Shaping an antibody Fv against a methyltransferase family protein

A histidine sits in a loop of our target, a methyltransferase family protein from Pseudomonadota, offering a ring that can both pack and hydrogen bond. The surrounding site mixes acidic residues, arginines, alanines and a second histidine.

The target sequence: MAIPAASEWVRRWAHLVPRDGVVLDVACGSGRHVRWFAQRNHSVVALDRDAQALAALAELPTVRIVHADLEPDEDSAAWPFEAHQRFAAVVVTQYLHRPLFDDLTEALAPGGVLLYETFAQGHETLGRPSNPRFLLRSGELLEVARHAALRVVAFEDGFVAGPKPAFVQRLCAVRESGGDVRDRETGSYDGPTRYDLPGQSATIPV

The starting antibody Fv: VH: QVQLQESGPGLVKPSQTLSLTCSFSGFSYDTPAVRIGWIRQPSGKGLEWLAHINPSDKKYYNPSLKSRLTISKDTSKNQVSLKITSVTAADTAVYFCAHLGLNTSGFDYWGQGTLVTVSS VL: DIQMTQSTSSLSASVGDRVTITCRASQSIGIFLNWYQQKPGKAVKLLIYYTSSLQSGVPSRFSGSGSGTDYTLTISSLQQEDFATYFCQQFYSRPFTFGQGTKLEIK

HC and LC mark the binder's heavy and light chains, each numbered sequentially rather than by an antibody scheme. Every structure and outcome here is computed, and none is measured. Each trial mutates the parent, the best design so far.

LC Tyr92 lies against target His84 and hydrogen bonds with it, including backbone to backbone. What happens if we change LC Tyr92 to His? The two designs are about level by the score, so the parent stays. Histidine keeps the packing and backbone bonds, while the pose shifts, trading contacts at target Arg175 and Pro110 for others at Ala149 and Arg86. Another flat ring seems an adequate substitute.

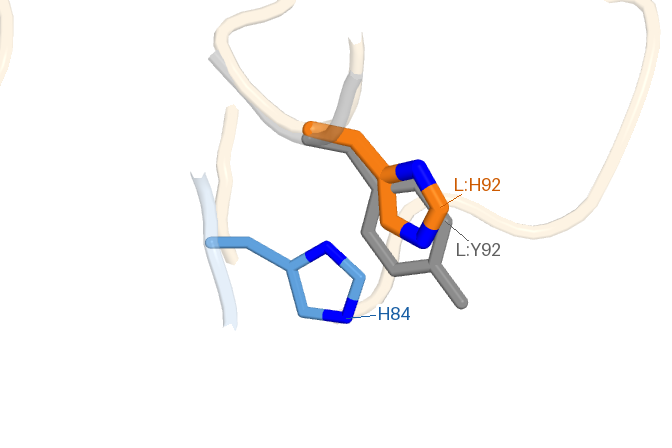
LC Tyr92 to His beside target His84, with the old side chain gray, the new one orange and the target blue. Only one of the repeated predictions is pictured each time, with dashes for its possible hydrogen bonds; the discussion ignores those that don't recur across predictions.

LC Phe32 also rests against target His84. How does LC Phe32 to Glu fare? It is inferior by the score. Glutamate hardly reaches the histidine, probably because it lacks the broad face of the ring it replaces.

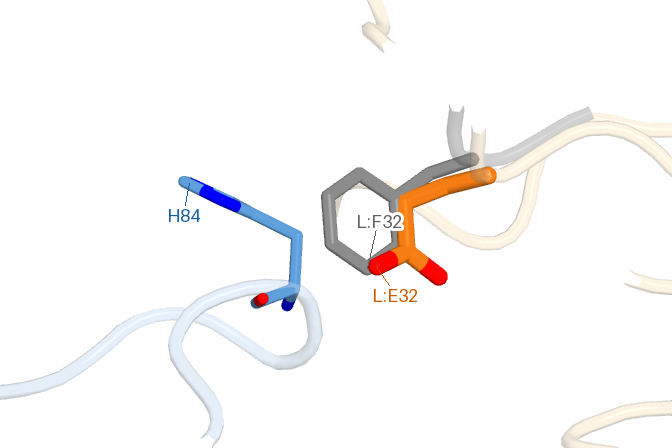
LC Phe32 to Glu, with target His84.

What about LC Tyr92 to Val, at the residue that packs and bonds with target His84? By the score, this variant is inferior. Valine retains packing and a hydrogen bond, but the backbone-to-backbone bond goes, and the binder moves, losing contacts with target Arg175 and Pro110. HC Asp108 also ends up near target Asp180, where like charges may repel.

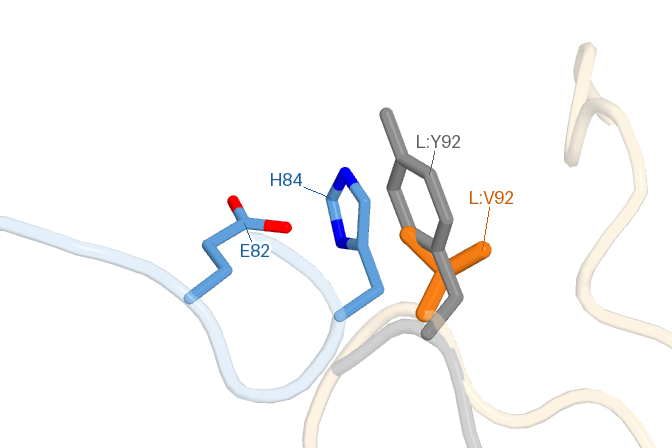
LC Tyr92 to Val, with target Glu82 and His84.

HC Asp30 has no consistent contact with the target. What would you expect from HC Asp30 to Arg? The result is far inferior by the score, and the binder cannot be placed reliably. Repulsion from nearby target Arg146 is conceivable, but there are no dependable contacts to confirm it.

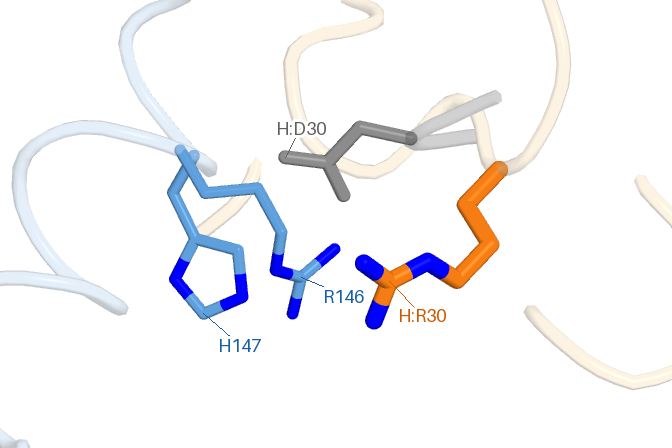
HC Asp30 to Arg, laid onto the parent's pose, with target Arg146 and His147.

HC Asn54 hydrogen bonds to target Glu106. Where does HC Asn54 to Asp leave us? With a design far inferior by the score, and no trustworthy pose. The two side chains are alike in shape, but the mutation removes a hydrogen bond donor and would set a negative charge against a glutamate, which likely explains the loss.

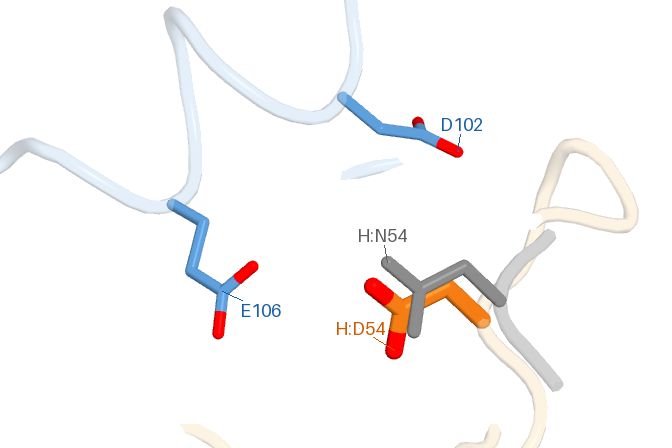
HC Asn54 to Asp, with target Asp102 and Glu106.

HC Val34 makes no lasting target contact. What comes of HC Val34 to Ile? It is superior by the score and becomes the parent. Isoleucine has no lasting contact either, so the interface does not explain the gain. The extra carbon might help settle the binder's own loop.

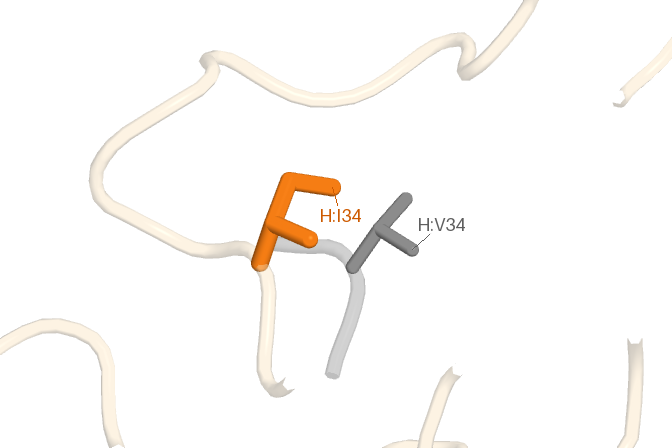
HC Val34 to Ile, with no target residue close enough to draw.

In this parent, LC Phe32 lies against both His84 and Arg86 of the target. How does LC Phe32 to Leu compare? It proves inferior by the score. Leucine keeps His84 but loses Arg86, although HC Leu102 gains packing with target Glu106. Being hydrophobic is apparently not enough here.

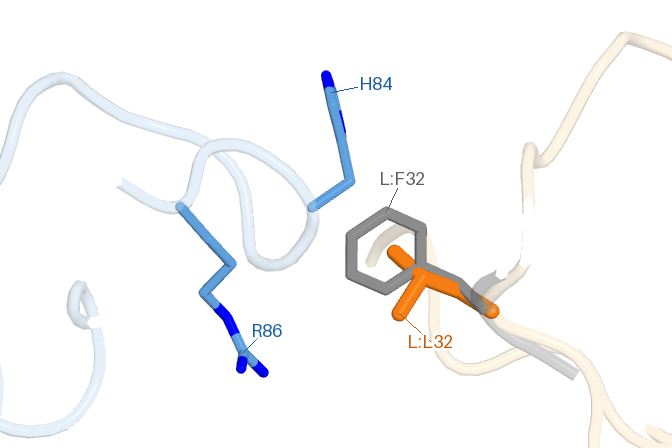
LC Phe32 to Leu, with target His84 and Arg86.

HC Pro55 only grazes target Asp102. What does HC Pro55 to Ala do? The mutation is superior by the score and is carried forward with HC Ile34. Alanine just brushes target His147, and HC Asp30 gains a backbone hydrogen bond with target Arg146, while LC Tyr92 loses a bond to target His84. Removing proline's constraint may let neighbouring loops fit better.

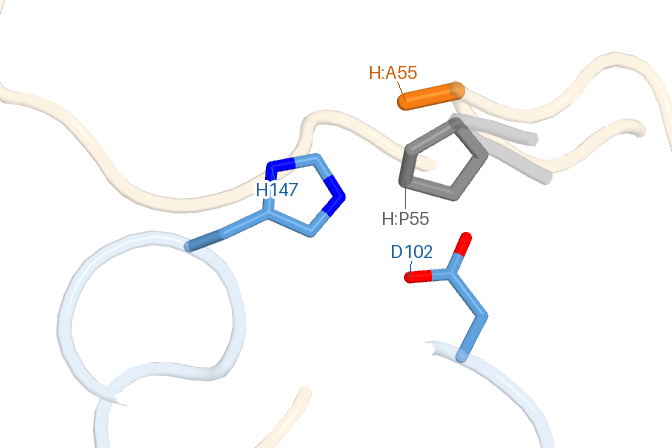
HC Pro55 to Ala, with target Asp102 and His147.

HC Ser105, in the third heavy-chain binding loop, hydrogen bonds to target Arg86. What is your guess for HC Ser105 to Asp? Superior by the score, this design becomes the parent. Aspartate forms salt bridges with target Arg86 and Arg175, and pairing its charge with both probably drives the gain. Arg175 also acquires a hydrogen bond from LC Tyr50, and its bond with HC Asn103 now involves the backbone. LC Phe96 leaves target Ala83.

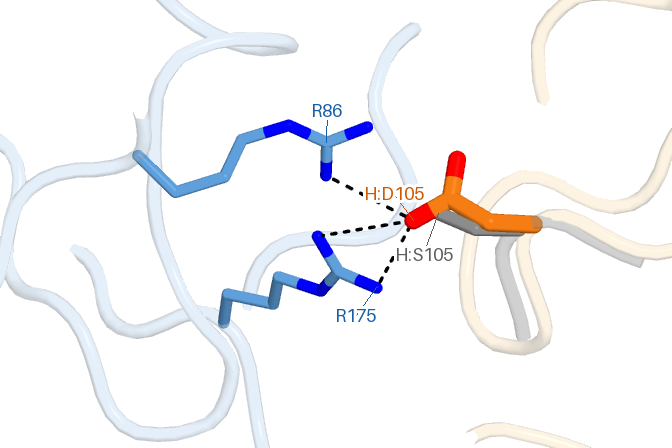
HC Ser105 to Asp, with target Arg86 and Arg175.

HC Pro32 sits against target Ala149. How does HC Pro32 to Leu turn out? It is inferior by the score. Leucine merely skims target His147, and HC Ala33 loses its backbone bond to that residue. New contacts, including a salt bridge from HC Asp30 to target Arg146, do not compensate. This proline may hold the adjacent backbone in position to bond.

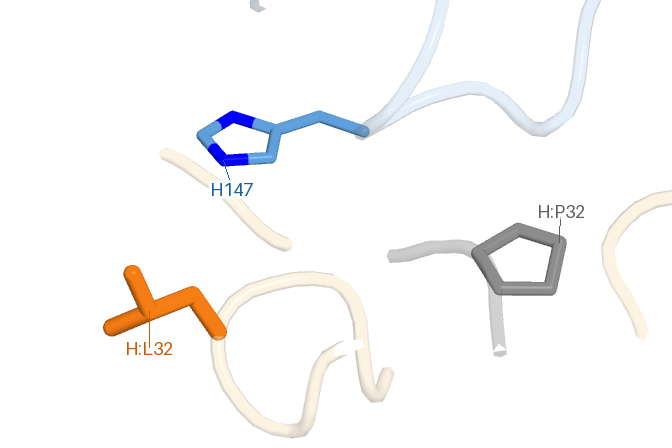
HC Pro32 to Leu, with the parent laid onto the new pose beside target His147.

LC Ser93 lightly touches target Glu82 and Ala83. What follows from LC Ser93 to Met? The design is essentially unchanged by the score, and serine stays. Methionine does pack against Glu82, but a flexible, nonpolar chain probably gains little beside an acidic residue.

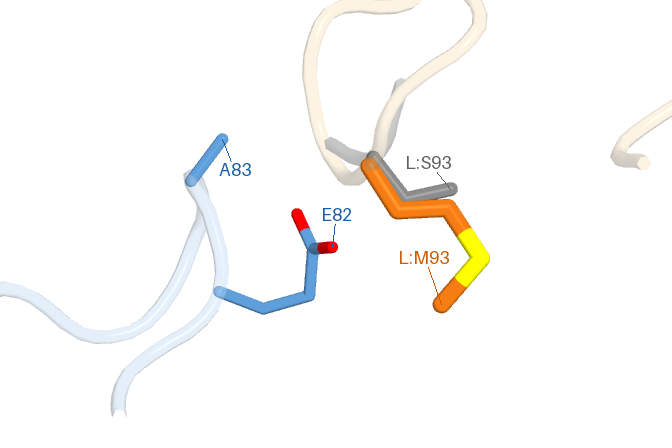
LC Ser93 to Met, with target Glu82 and Ala83.

HC Asp105 pairs with target Arg86 and Arg175. What if we change HC Asp105 to Tyr? The variant is far inferior by the score. Tyrosine lies against target Ala83 and Arg86, but both salt bridges vanish, as does the bond from LC Tyr50 to Arg175. Packing seems a poor substitute for charge at this spot.

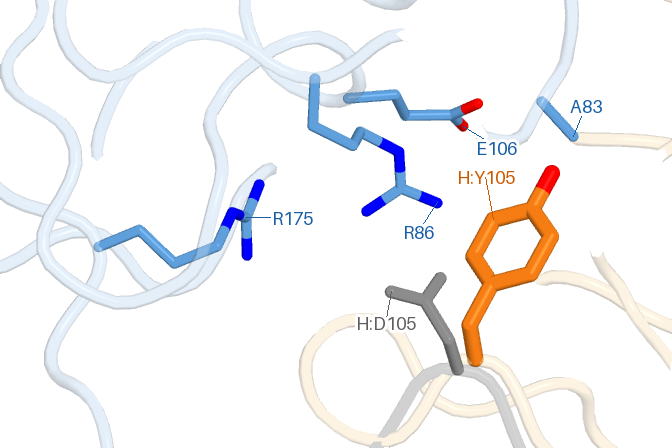
HC Asp105 to Tyr, with target Ala83, Arg86, Glu106 and Arg175.

The ring of LC Phe32 spans target His84 and Arg86. Where would you place LC Phe32 to Asn? By the score, it is far inferior. Asparagine packs only with His84, and LC Tyr50 loses its hydrogen bond to Arg86. Together with glutamate and leucine, this suggests that the position needs a broad aromatic surface.

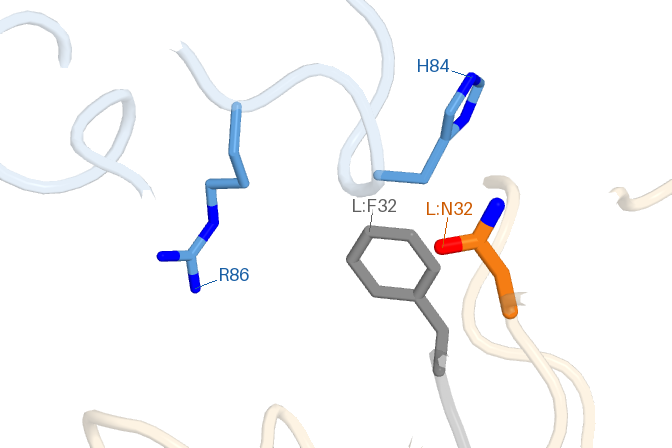
LC Phe32 to Asn, with target His84 and Arg86.

LC Tyr92 still packs and hydrogen bonds with target His84. What does LC Tyr92 to Leu bring? A design far inferior by the score, with no reliable pose. We have no contacts to read, but leucine may be unable to supply the flat face that tyrosine and histidine share.

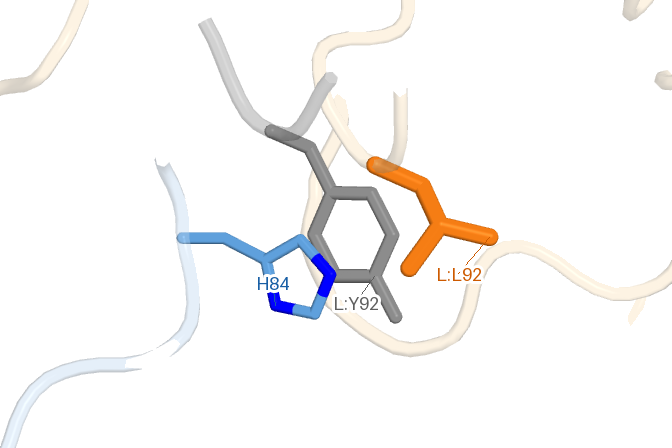
LC Tyr92 to Leu, with target His84.

HC Ala33 rests against target His147, and their backbones hydrogen bond. What is the effect of HC Ala33 to Gln? It roughly ties with the parent by the score, so alanine stays. Glutamine preserves both contacts and adds a hydrogen bond to target Asp102. The cost of ordering a longer side chain and stripping away its water may cancel that benefit.

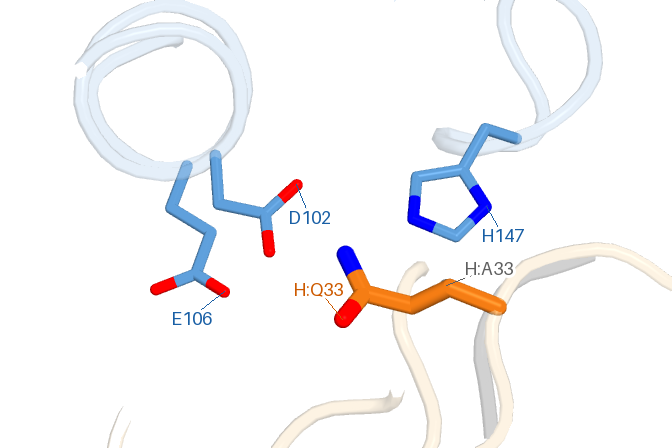
HC Ala33 to Gln, with target Asp102, Glu106 and His147.

Consider again the packing and bonds between LC Tyr92 and target His84. How does LC Tyr92 to Ile perform? It comes out far inferior by the score. Like valine, isoleucine keeps some contact but loses the backbone-to-backbone bond. The pose shifts, and although new contacts form, HC Arg35 loses its salt bridge with target Glu106. All the branched aliphatic residues tried here fall behind, suggesting that a ring helps orient the whole Fv.

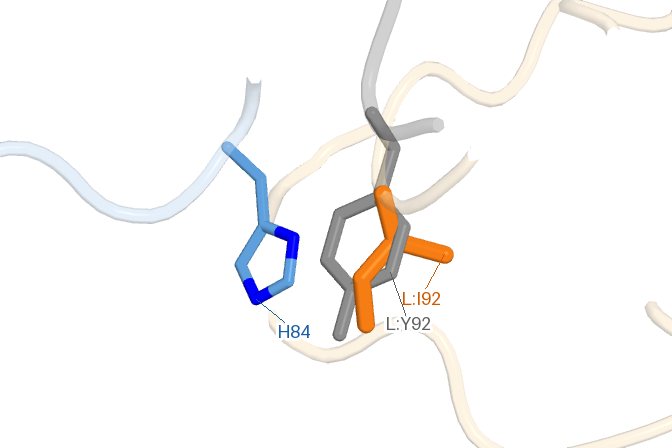
LC Tyr92 to Ile, with target His84.

LC Tyr50 hydrogen bonds to target Arg86 and Arg175 and leans on target Pro110. What happens with LC Tyr50 to Met? The mutation is inferior by the score. Methionine makes only glancing contact with Arg86 and Pro110, and the hydrogen bonds are gone. Tyrosine's hydroxyl and ring probably both contribute, though this trial cannot separate them.

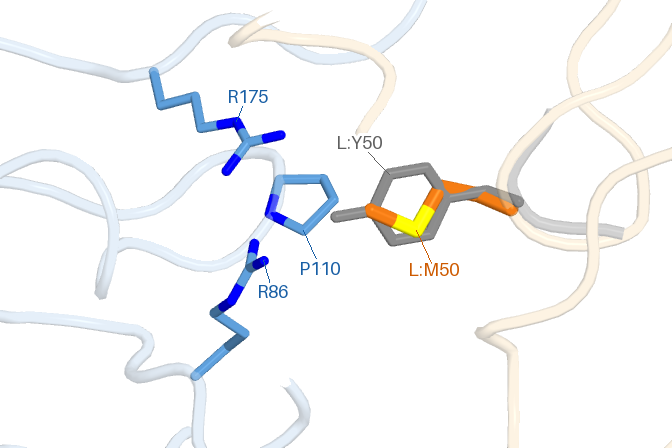
LC Tyr50 to Met, with target Arg86, Pro110 and Arg175.

The best design overall carries HC Val34 to Ile, HC Pro55 to Ala and HC Ser105 to Asp. It is far superior to the start by the score, and its interface is predicted with confidence.

Its sequence: VH: QVQLQESGPGLVKPSQTLSLTCSFSGFSYDTPAIRIGWIRQPSGKGLEWLAHINASDKKYYNPSLKSRLTISKDTSKNQVSLKITSVTAADTAVYFCAHLGLNTDGFDYWGQGTLVTVSS VL: DIQMTQSTSSLSASVGDRVTITCRASQSIGIFLNWYQQKPGKAVKLLIYYTSSLQSGVPSRFSGSGSGTDYTLTISSLQQEDFATYFCQQFYSRPFTFGQGTKLEIK

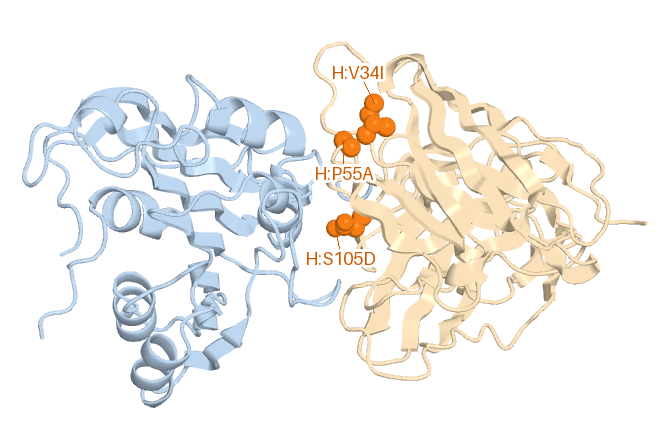
The whole final complex, with the target pale blue, the binder pale orange and the side chains that differ from the start as orange spheres.

So what does this target want from a binder? Around target His84, the predictions favor flat rings: phenylalanine at LC 32, and tyrosine, or perhaps histidine, at LC 92. At target Arg86 and Arg175, they favor a negative charge from HC Asp105 alongside the hydrogen-bonding ring of LC Tyr50. The target's acidic Asp102, Asp103 and Glu106 are met by donors and positive charges from HC Arg35, Asn54, Ser56 and Lys58, of which only Asn54 is tested. Near target His147 and Ala149, they favor keeping HC Pro32 and the backbone bond at HC 33, with isoleucine at HC 34 and alanine at HC 55 apparently helping indirectly.

The predictions argue against giving up those light-chain rings, placing an acid at HC 54, putting arginine at HC 30 or trading the charge at HC 105 for bulk. An added contact alone, as at LC 93 or HC 33, need not improve predicted binding.